# Mutating a minibinder against an expansin-like EG45 domain protein

The target was an expansin-like EG45 domain-containing protein from a flowering plant (Mesangiospermae), and the sequence shown may be just one domain of it.

Target: MYILSSNGYYHFYVLLTIIFYVIELAKSDIGTASRYSPPYSPTTCFGNDPTQFPSSNLFAAAGSGIWDNGASCGRQYLVKCISGSIEEACVPLDGPIQIRIVEFAENIVSEASSPIASIILSNAAFQTIANMSISVINIEFLQ

Starting minibinder, 65 residues: QNILDKMSPEELKEFREFAKKYGGLAAADPISDEEVEMNSSDPKLLLQYHKQFKMYLKLKKKAAQ

Co-folded model of the target and the binder:
């Protein structure tokens, strides 16, 4: 009969718990994205600091589920268009885009769907992954 | 629109300068006067411009203290 030492059992258990924890952290979420128009500045996250916008113009507002009382400011997400209301909703693209959170969705009043969307993309970000003839898409997103 | 009518001439001038300076894709991506007028004709977009203009004034006042 083979009996593992208490140190061997502890290392195995810790490794298993780390593996499960990493699997949970790698999970993507499903949600919706909308888009918003300029003005993009000032932002709730960064005030009038233009250096906080990525040079790619791939930025977004966080919906209430992501906002985390402002802790999401400056976080980056991988975002992929899955579907929309039309067959050609998603632009054919080889993988997700990376966006940076600069804003809170509740501060966007120009788009009716902004408060309920998971992520509200800049127009530049939205048109990279989606057809601009629509305003809401289904997305997969991962921090 | 009612928002524009409520502004003093000086405030309206500053609002139009704000809308011109911040109307593009990034923080300092200016647009033409024609684009400012087109955006001002959209009631929801005008509300958005006004909301961020008020935040801009607060930040400007804070920086002057």
């Amino acid at each position: 009969m083979y009996i593992l030492s208490s140190n061997g059992y502890y290392h195995f258990y810790v490794l298993l718990t780390i593996i499960f924890y990493v699997i949970e952290l790698a999970k993507s979420d499903i949600g919706t994205a909308s888009r918003y128009s300029p003005p993009y500045s000032p932002t709730t996250c960064f005030g009038n600091d233009p250096t906080q916008f990525p040079s790619s113009n791939l930025f977004a507002a966080a919906g209430s589920g992501i906002w985390d009382n402002g802790a999401s400011c400056g976080r980056q997400y991988l975002v992929k268009c899955i579907s929309g209301s039309i067959e050609e909703a998603c632009v054919p693209l080889d993988g997700p885009i990376q966006i940076r959170i600069v804003e809170f969705a509740e501060n966007i009043v120009s788009e009716a769907s902004s408060p309920i969307a998971s992520i509200i993309l800049s127009n530049a970000a939205f048109q990279t992954i989606a057809n601009m003839s629509i305003s809401v898409i289904n997305i997969e997103f991962l921090q | 629109q009612n928002i524009l009518d409520k502004m003093s001439p000086e405030e309206l001038k500053e609002f139009r300068e704000f809308a011109k300076k911040y109307g593009g894709l990034a923080a300092a991506d200016p647009i033409s006067d024609e684009e400012v007028e087109m955006n001002s004709s959209d009631p929801k977009l005008l509300l958005q411009y006004h909301k961020q203009f008020k935040m801009y004034l607060k930040l400007k006042k804070k920086a002057a203290q």

The site lay mostly in the target's loops, including a proline-rich stretch from Ser37 to Thr44 and a second stretch around Val109. In the starting model, binder Phe18 in helix 2 joined Gln52, Met55, Tyr56 and Leu59 in helix 4 around target Pro42. Earlier in helix 4, binder Lys44, Gln48 and Lys51 faced the second stretch.

All structures and changes in binding described here came from computation, with none measured in the laboratory. Each candidate was compared with its parent sequence, the best design up to that point.

## 1. Positions 44 and 59

Glutamate in place of Lys44, together with arginine in place of Leu59, gave a large predicted loss. In the parent, these helix 4 residues touched different parts of the target: Lys44 rested against Ser110, and Leu59 against Pro42 and Gly47. The candidate could not be placed reliably on the target. Either reversing a charge or putting one at a nonpolar contact might have been responsible, and neither mutation was kept.

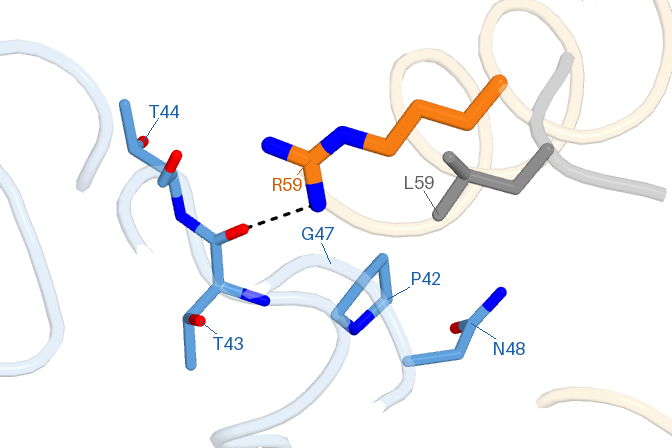
Arginine in place of binder Leu59, with the old side chain gray, the new one orange and target residues, including Pro42 and Gly47, blue. Here and below, any dashes link polar atoms that lie close in one sampled model; some don't hold up in repeat predictions, and the text doesn't count them.

## 2. Position 24

Tryptophan in place of Gly24 was predicted to be severely damaging. This binder loop glycine had only grazed target Pro38 and Tyr40, and the candidate had no dependable binding pose. Glycine fits tight spaces and adopts backbone angles that other residues resist, so the loop may have needed its small size or its flexibility.

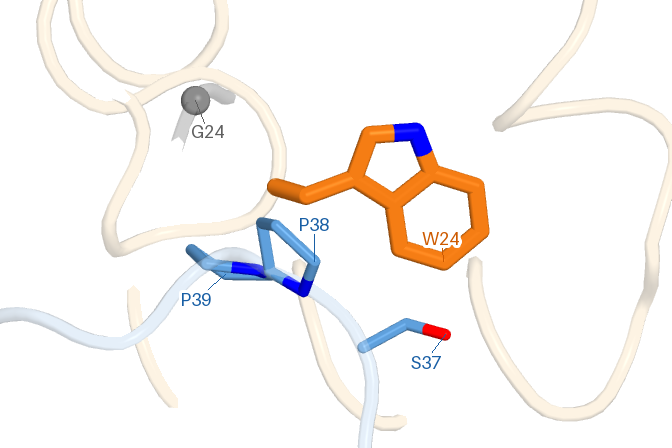
Tryptophan in place of binder Gly24, overlaid on the parent's pose beside target Ser37, Pro38 and Pro39.

## 3. Position 18

A large predicted loss followed from threonine in place of Phe18. The binder's phenylalanine had reached from helix 2 to target Pro42, and without it no convincing complex emerged. Aromatic faces pair well with proline rings, and a short, branched threonine probably could not supply that surface.

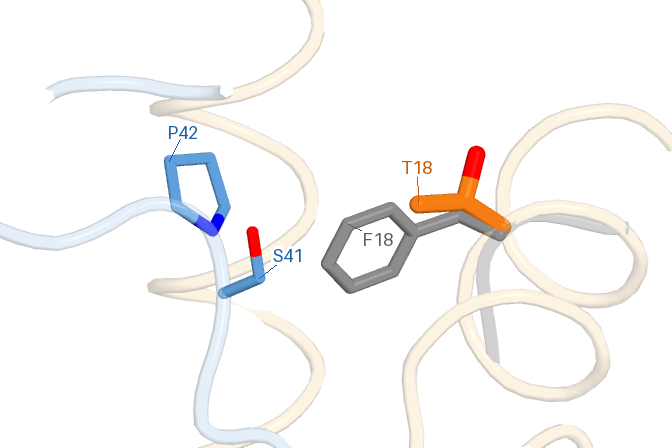
Threonine in place of binder Phe18, superimposed on the parent's pose with target Ser41 and Pro42.

## 4. Position 44

With tyrosine in place of Lys44, predicted binding fell sharply. The lysine had lain against target Ser110, whereas the tyrosine merely brushed Val109, Ser110 and Glu111. Binder Gln48 also lost its packing on target Ser110 and its hydrogen bonds to the backbone of Asn107 and Ser110, although binder Lys51 gained a bond to the backbone of target Glu106. A flexible, positive side chain may have suited this loop, with its nearby glutamates, better than a rigid ring.

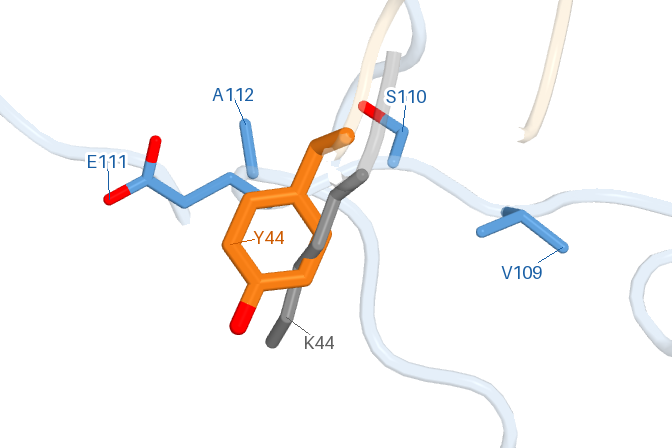
Tyrosine in place of binder Lys44, near target Val109, Ser110 and Glu111.

## 5. Positions 18 and 25

Tyrosine in place of Phe18 and phenylalanine in place of Leu25 were predicted to be tolerated, without a clear benefit. Binder Tyr18 preserved the aromatic contact with target Pro42, reached Pro39 and hydrogen-bonded to the backbone of Ser41. In the binder's loop, Leu25 had only skimmed the surface, while Phe25 settled against target Asn123 and Ala124. Binder Gln52, however, stopped packing against target Pro42. The added contacts brought no net advantage, and the starting design remained the parent sequence.

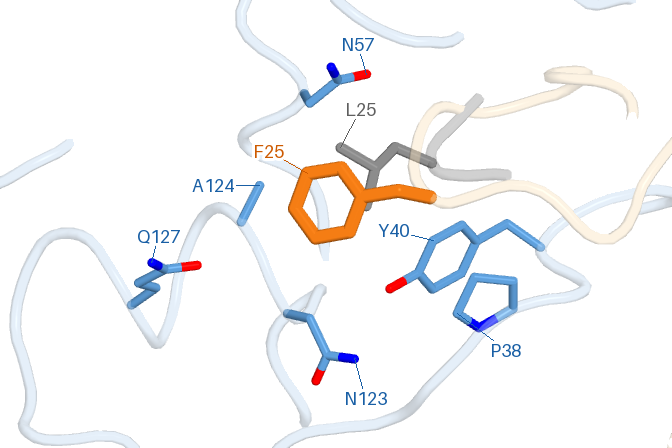
Phenylalanine in place of binder Leu25, with target residues including Tyr40, Asn123 and Ala124.

## 6. Position 52

Lysine in place of Gln52 produced a predicted gain. Like the glutamine, this helix 4 lysine lay against target Pro39 and Pro42 and hydrogen-bonded to the Pro42 backbone. It gave up the bond to the Pro39 backbone but formed a salt bridge with target Glu103. Lysine plausibly suited the spot because its hydrocarbon stem could cover the prolines while its charged tip reached the carboxylate.

Elsewhere, binder Phe18 picked up target Pro39, and binder Lys44 bonded to the backbone of target Glu111. Binder Gln48 traded its backbone partners Asn107 and Ser110 on the target for Ser37, and no longer packed against Ser110. This candidate became the parent sequence.

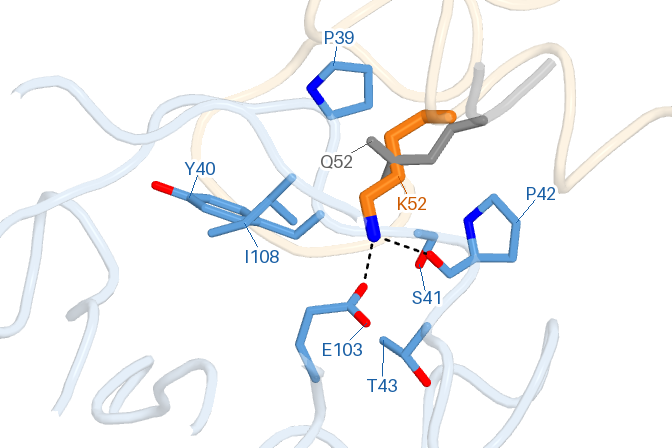
Lysine in place of binder Gln52, among target residues including Pro39, Pro42 and Glu103.

## 7. Position 27

Glycine in place of Ala27 left predicted binding essentially unchanged. The alanine's methyl group, in the binder's loop, had touched target Phe53, while glycine made only glancing contact with target Tyr40 and Ser41. That small nonpolar contact apparently contributed little. The parent kept its alanine.

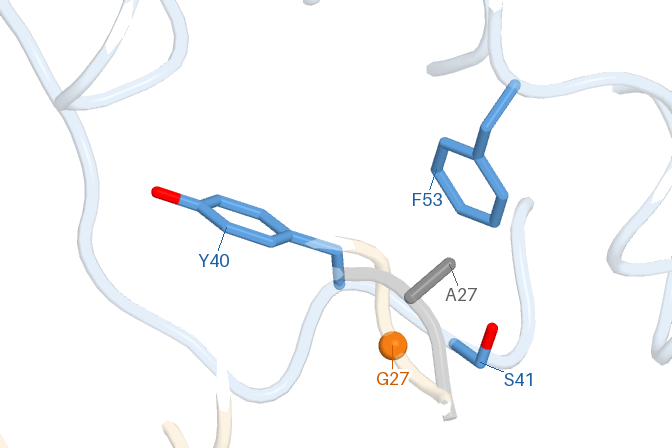
Glycine in place of binder Ala27, with target Tyr40, Ser41 and Phe53.

## 8. Position 26

Tyrosine in place of Ala26 was predicted to be neutral. The binder's alanine had scarcely reached target Asn57, and the larger ring now rested on it. Covering a polar loop residue may have offered little reward, and the mutation was not carried forward.

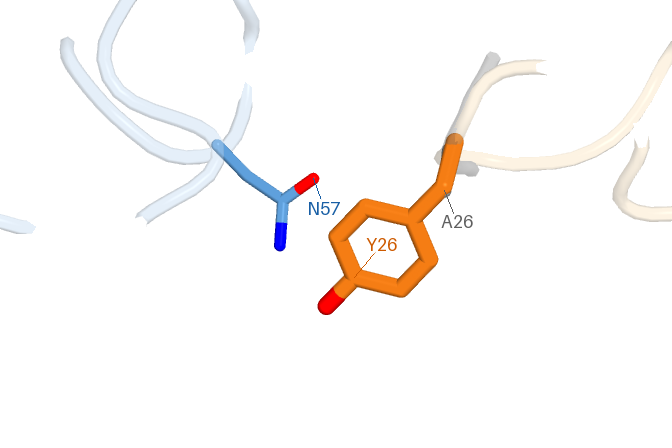
Tyrosine in place of binder Ala26, beside target Asn57.

## 9. Position 52

Putting leucine in place of Lys52 caused a large predicted loss. The lysine had combined packing on target Pro39 and Pro42 with a backbone hydrogen bond and the salt bridge to Glu103. The leucine candidate yielded no trustworthy pose. Since glutamine had also supported a complex, the position seemed to need a long side chain able to donate a hydrogen bond, which leucine cannot do.

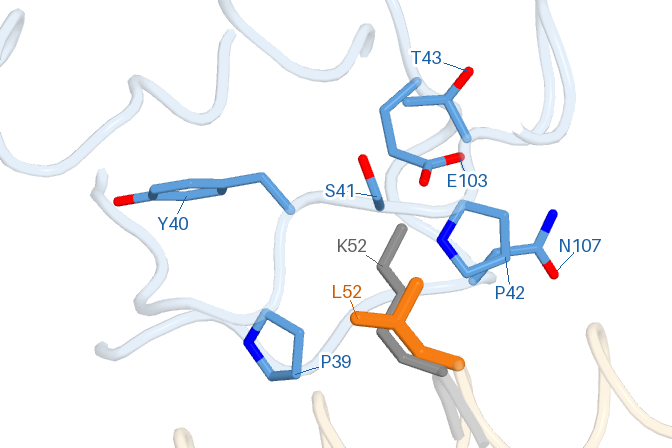
Leucine in place of binder Lys52, laid over the parent's pose near target Pro39, Pro42 and Glu103.

## 10. Position 48

Lysine in place of Gln48 was predicted to be strongly damaging. From helix 4, the glutamine had hydrogen-bonded to the backbone of target Ser37, Pro39 and Val109, linking both stretches of the site. Lysine still touched Val109 and formed a salt bridge with target Glu111, but those bonds disappeared, as did the one from binder Lys44 to Glu111. Binder Lys51 gained contact with target Asn107. An amide both donates and accepts hydrogen bonds, and a new charge pair apparently could not replace that arrangement.

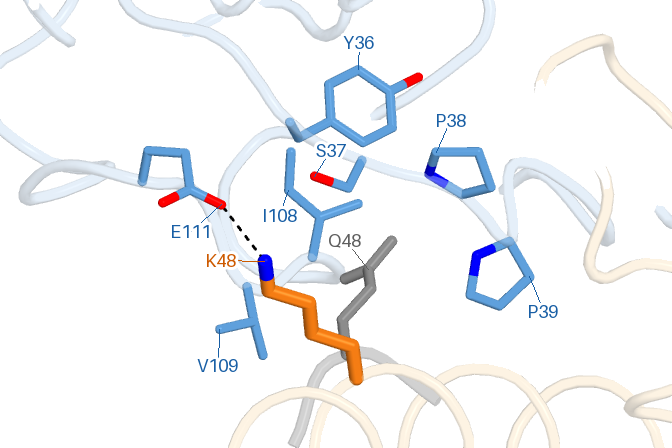
Lysine in place of binder Gln48, with target residues including Ser37, Pro39, Val109 and Glu111.

## 11. Positions 24 and 26

The pairing of tyrosine in place of Gly24 with threonine in place of Ala26 led to a predicted loss. Both loop positions stayed at the fringe of the interface, the first near target Pro38 and Tyr40, the second near Asn57 and now Tyr40 too. Binder Lys44 and Gln48 even gained packing, on target Val109 and Pro39 respectively, so the contacts did not explain the result. A cost for replacing glycine would agree with candidate 2, though neither mutation was tested alone.

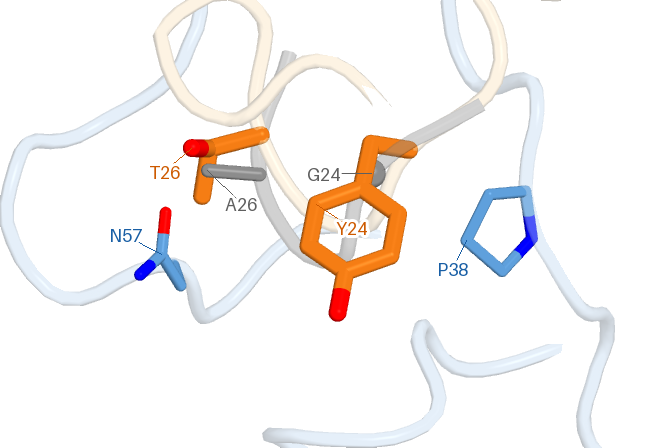
Tyrosine in place of binder Gly24 and threonine in place of Ala26, with target Pro38 and Asn57.

## 12. Position 47

Glutamate in place of Leu47 made no appreciable difference to the prediction. This helix 4 position went from a faint touch on target Val109 to firmer packing. It appeared to accept either a nonpolar or an acidic side chain, and the parent sequence stayed as it was.

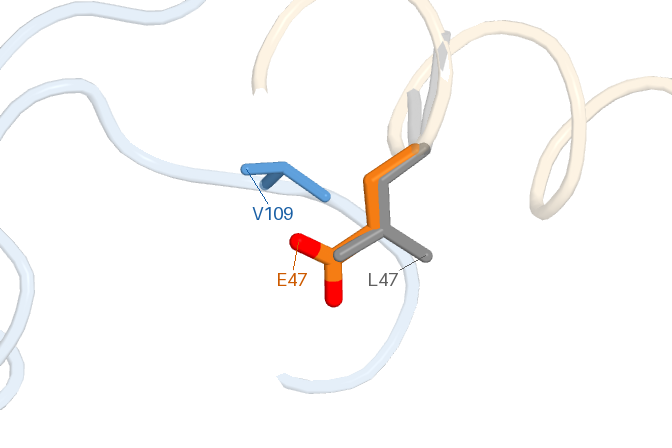
Glutamate in place of binder Leu47, next to target Val109.

## 13. Position 40

Leucine in place of Ser40 was predicted to be advantageous. Neither side chain, in the binder's helix 3, made lasting contact with the target, and the only new interaction was packing between binder Lys44 and target Glu111. Leucine favors helices more than serine does and may have steadied the binder, but the contacts left the cause uncertain. Leu40 joined Lys52 in the parent sequence.

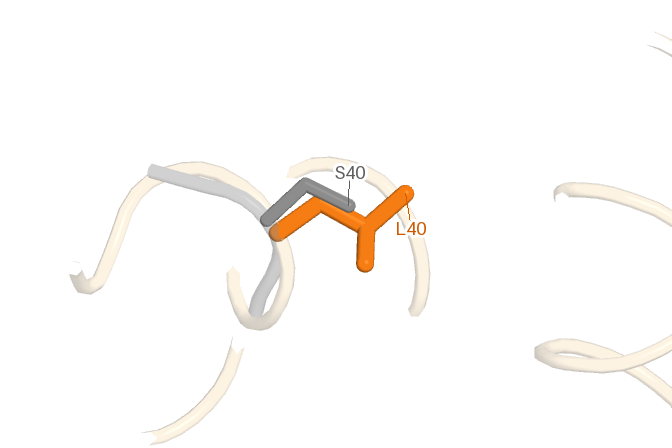
Leucine in place of binder Ser40, with no target residue near enough to be drawn.

## 14. Positions 27 and 61

Glycine in place of both Ala27 and Lys61 was predicted to be tolerated, with neither gain nor loss. Binder position 27 let go of target Phe53, which binder Ala26 took up instead, while position 61 in helix 4 had no stable target contact before or after. Binder Tyr22 gained a hydrogen bond to target Asn48, and binder Lys44 lost its packing against target Glu111. These shifts may have balanced out, and neither glycine was retained.

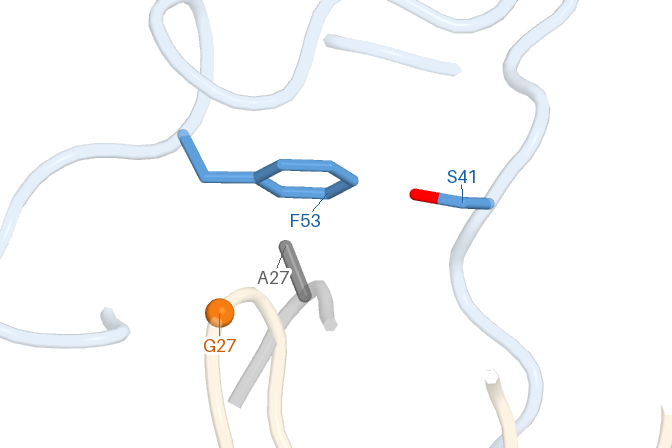
Glycine in place of binder Ala27, near target Ser41 and Phe53.

## 15. Positions 48 and 56

The candidate with isoleucine in place of both Gln48 and Tyr56 showed a large predicted loss. Binder Ile56 still met target Pro42, as the tyrosine had. Ile48, however, could not reproduce the glutamine's hydrogen bonds and hardly reached target Pro39, Ile108 and Val109. Binder Lys44 and Lys51 also lost their bonds to the backbone of target Glu111 and Ile108, respectively, and new contacts with target Asn48 and Asn107 did not compensate. Candidate 10 pointed to the missing glutamine as the likelier cause, though a cost at position 56 could not be excluded.

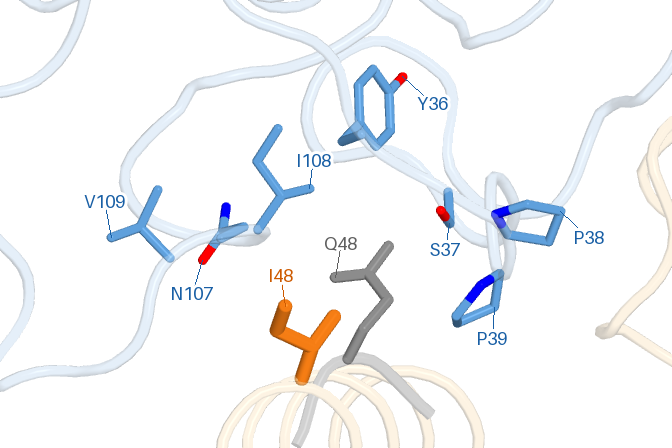
Isoleucine in place of binder Gln48, with target residues including Ser37, Pro39, Ile108 and Val109.

## 16. Positions 25 and 26

Glutamate in place of Leu25, combined with proline in place of Ala26, brought a predicted gain. Binder Glu25 remained peripheral, like the leucine. Where Ala26 had only brushed target Asn57, Pro26 nestled against target Tyr40, Phe53 and Phe59. Binder Tyr22 gained a hydrogen bond to target Asn48 and binder Lys51 met target Asn107, while binder Ala27 and Lys52 lost their packing on target Phe53 and Pro42, respectively. Proline may have fitted the aromatic cluster while stiffening the loop, but the gain could be assigned only to the pair. Both mutations were kept.

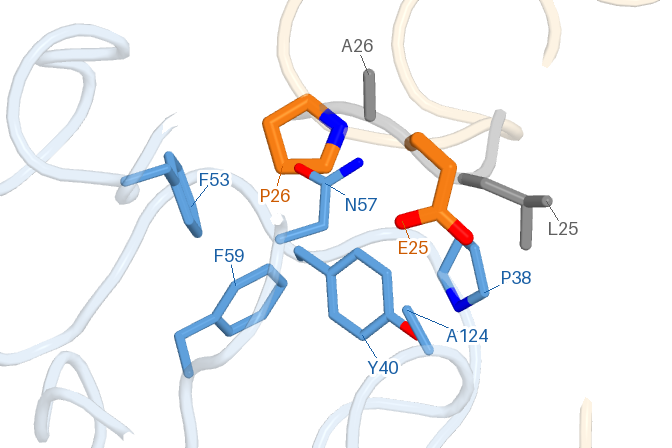
Glutamate in place of binder Leu25 and proline in place of Ala26, with target residues including Tyr40, Phe53, Asn57 and Phe59.

## The best design and what the target wanted

Candidate 16 ranked highest overall: QNILDKMSPEELKEFREFAKKYGGEPAADPISDEEVEMNLSDPKLLLQYHKKFKMYLKLKKKAAQ

It differed from the start by Glu25, Pro26, Leu40 and Lys52. Its predicted binding was far better, and its interface was modelled with confidence.

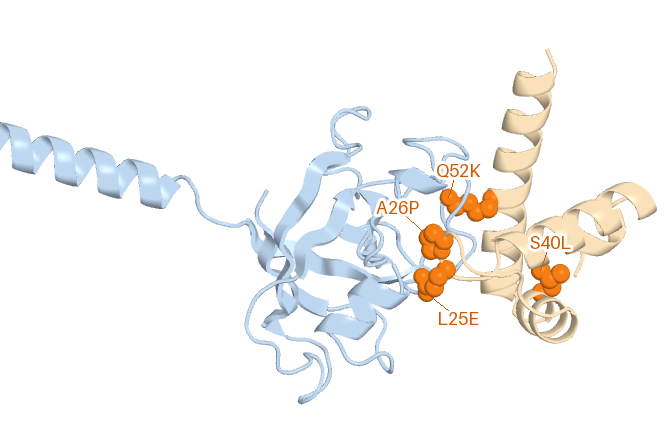
The whole final complex, with the target pale blue, the binder pale orange and side chains that differ from the start as orange spheres.

The predictions favored a binder that surrounded target Pro39 and Pro42 with aromatic and other nonpolar side chains: an aromatic ring at position 18, accompanied by Tyr49, Met55, Tyr56 and Leu59. They also favored specific polar groups along helix 4, namely glutamine at 48 to bond with the target backbone, lysine at 52 to reach target Glu103, and lysine at 44 beside target Glu111. In the binder's loop, the preferred combination was glycine at 24, glutamate at 25 and proline at 26, with the proline against the target's aromatic cluster. Leucine at binder position 40 helped from outside the interface.

The changes to avoid in the binder, according to the predictions, were bulky residues at 24, a small side chain at 18, an aromatic ring at 44, a purely nonpolar residue at 52 and removal of the amide at 48. Extra contact at the edge of the site was not enough by itself to improve predicted binding.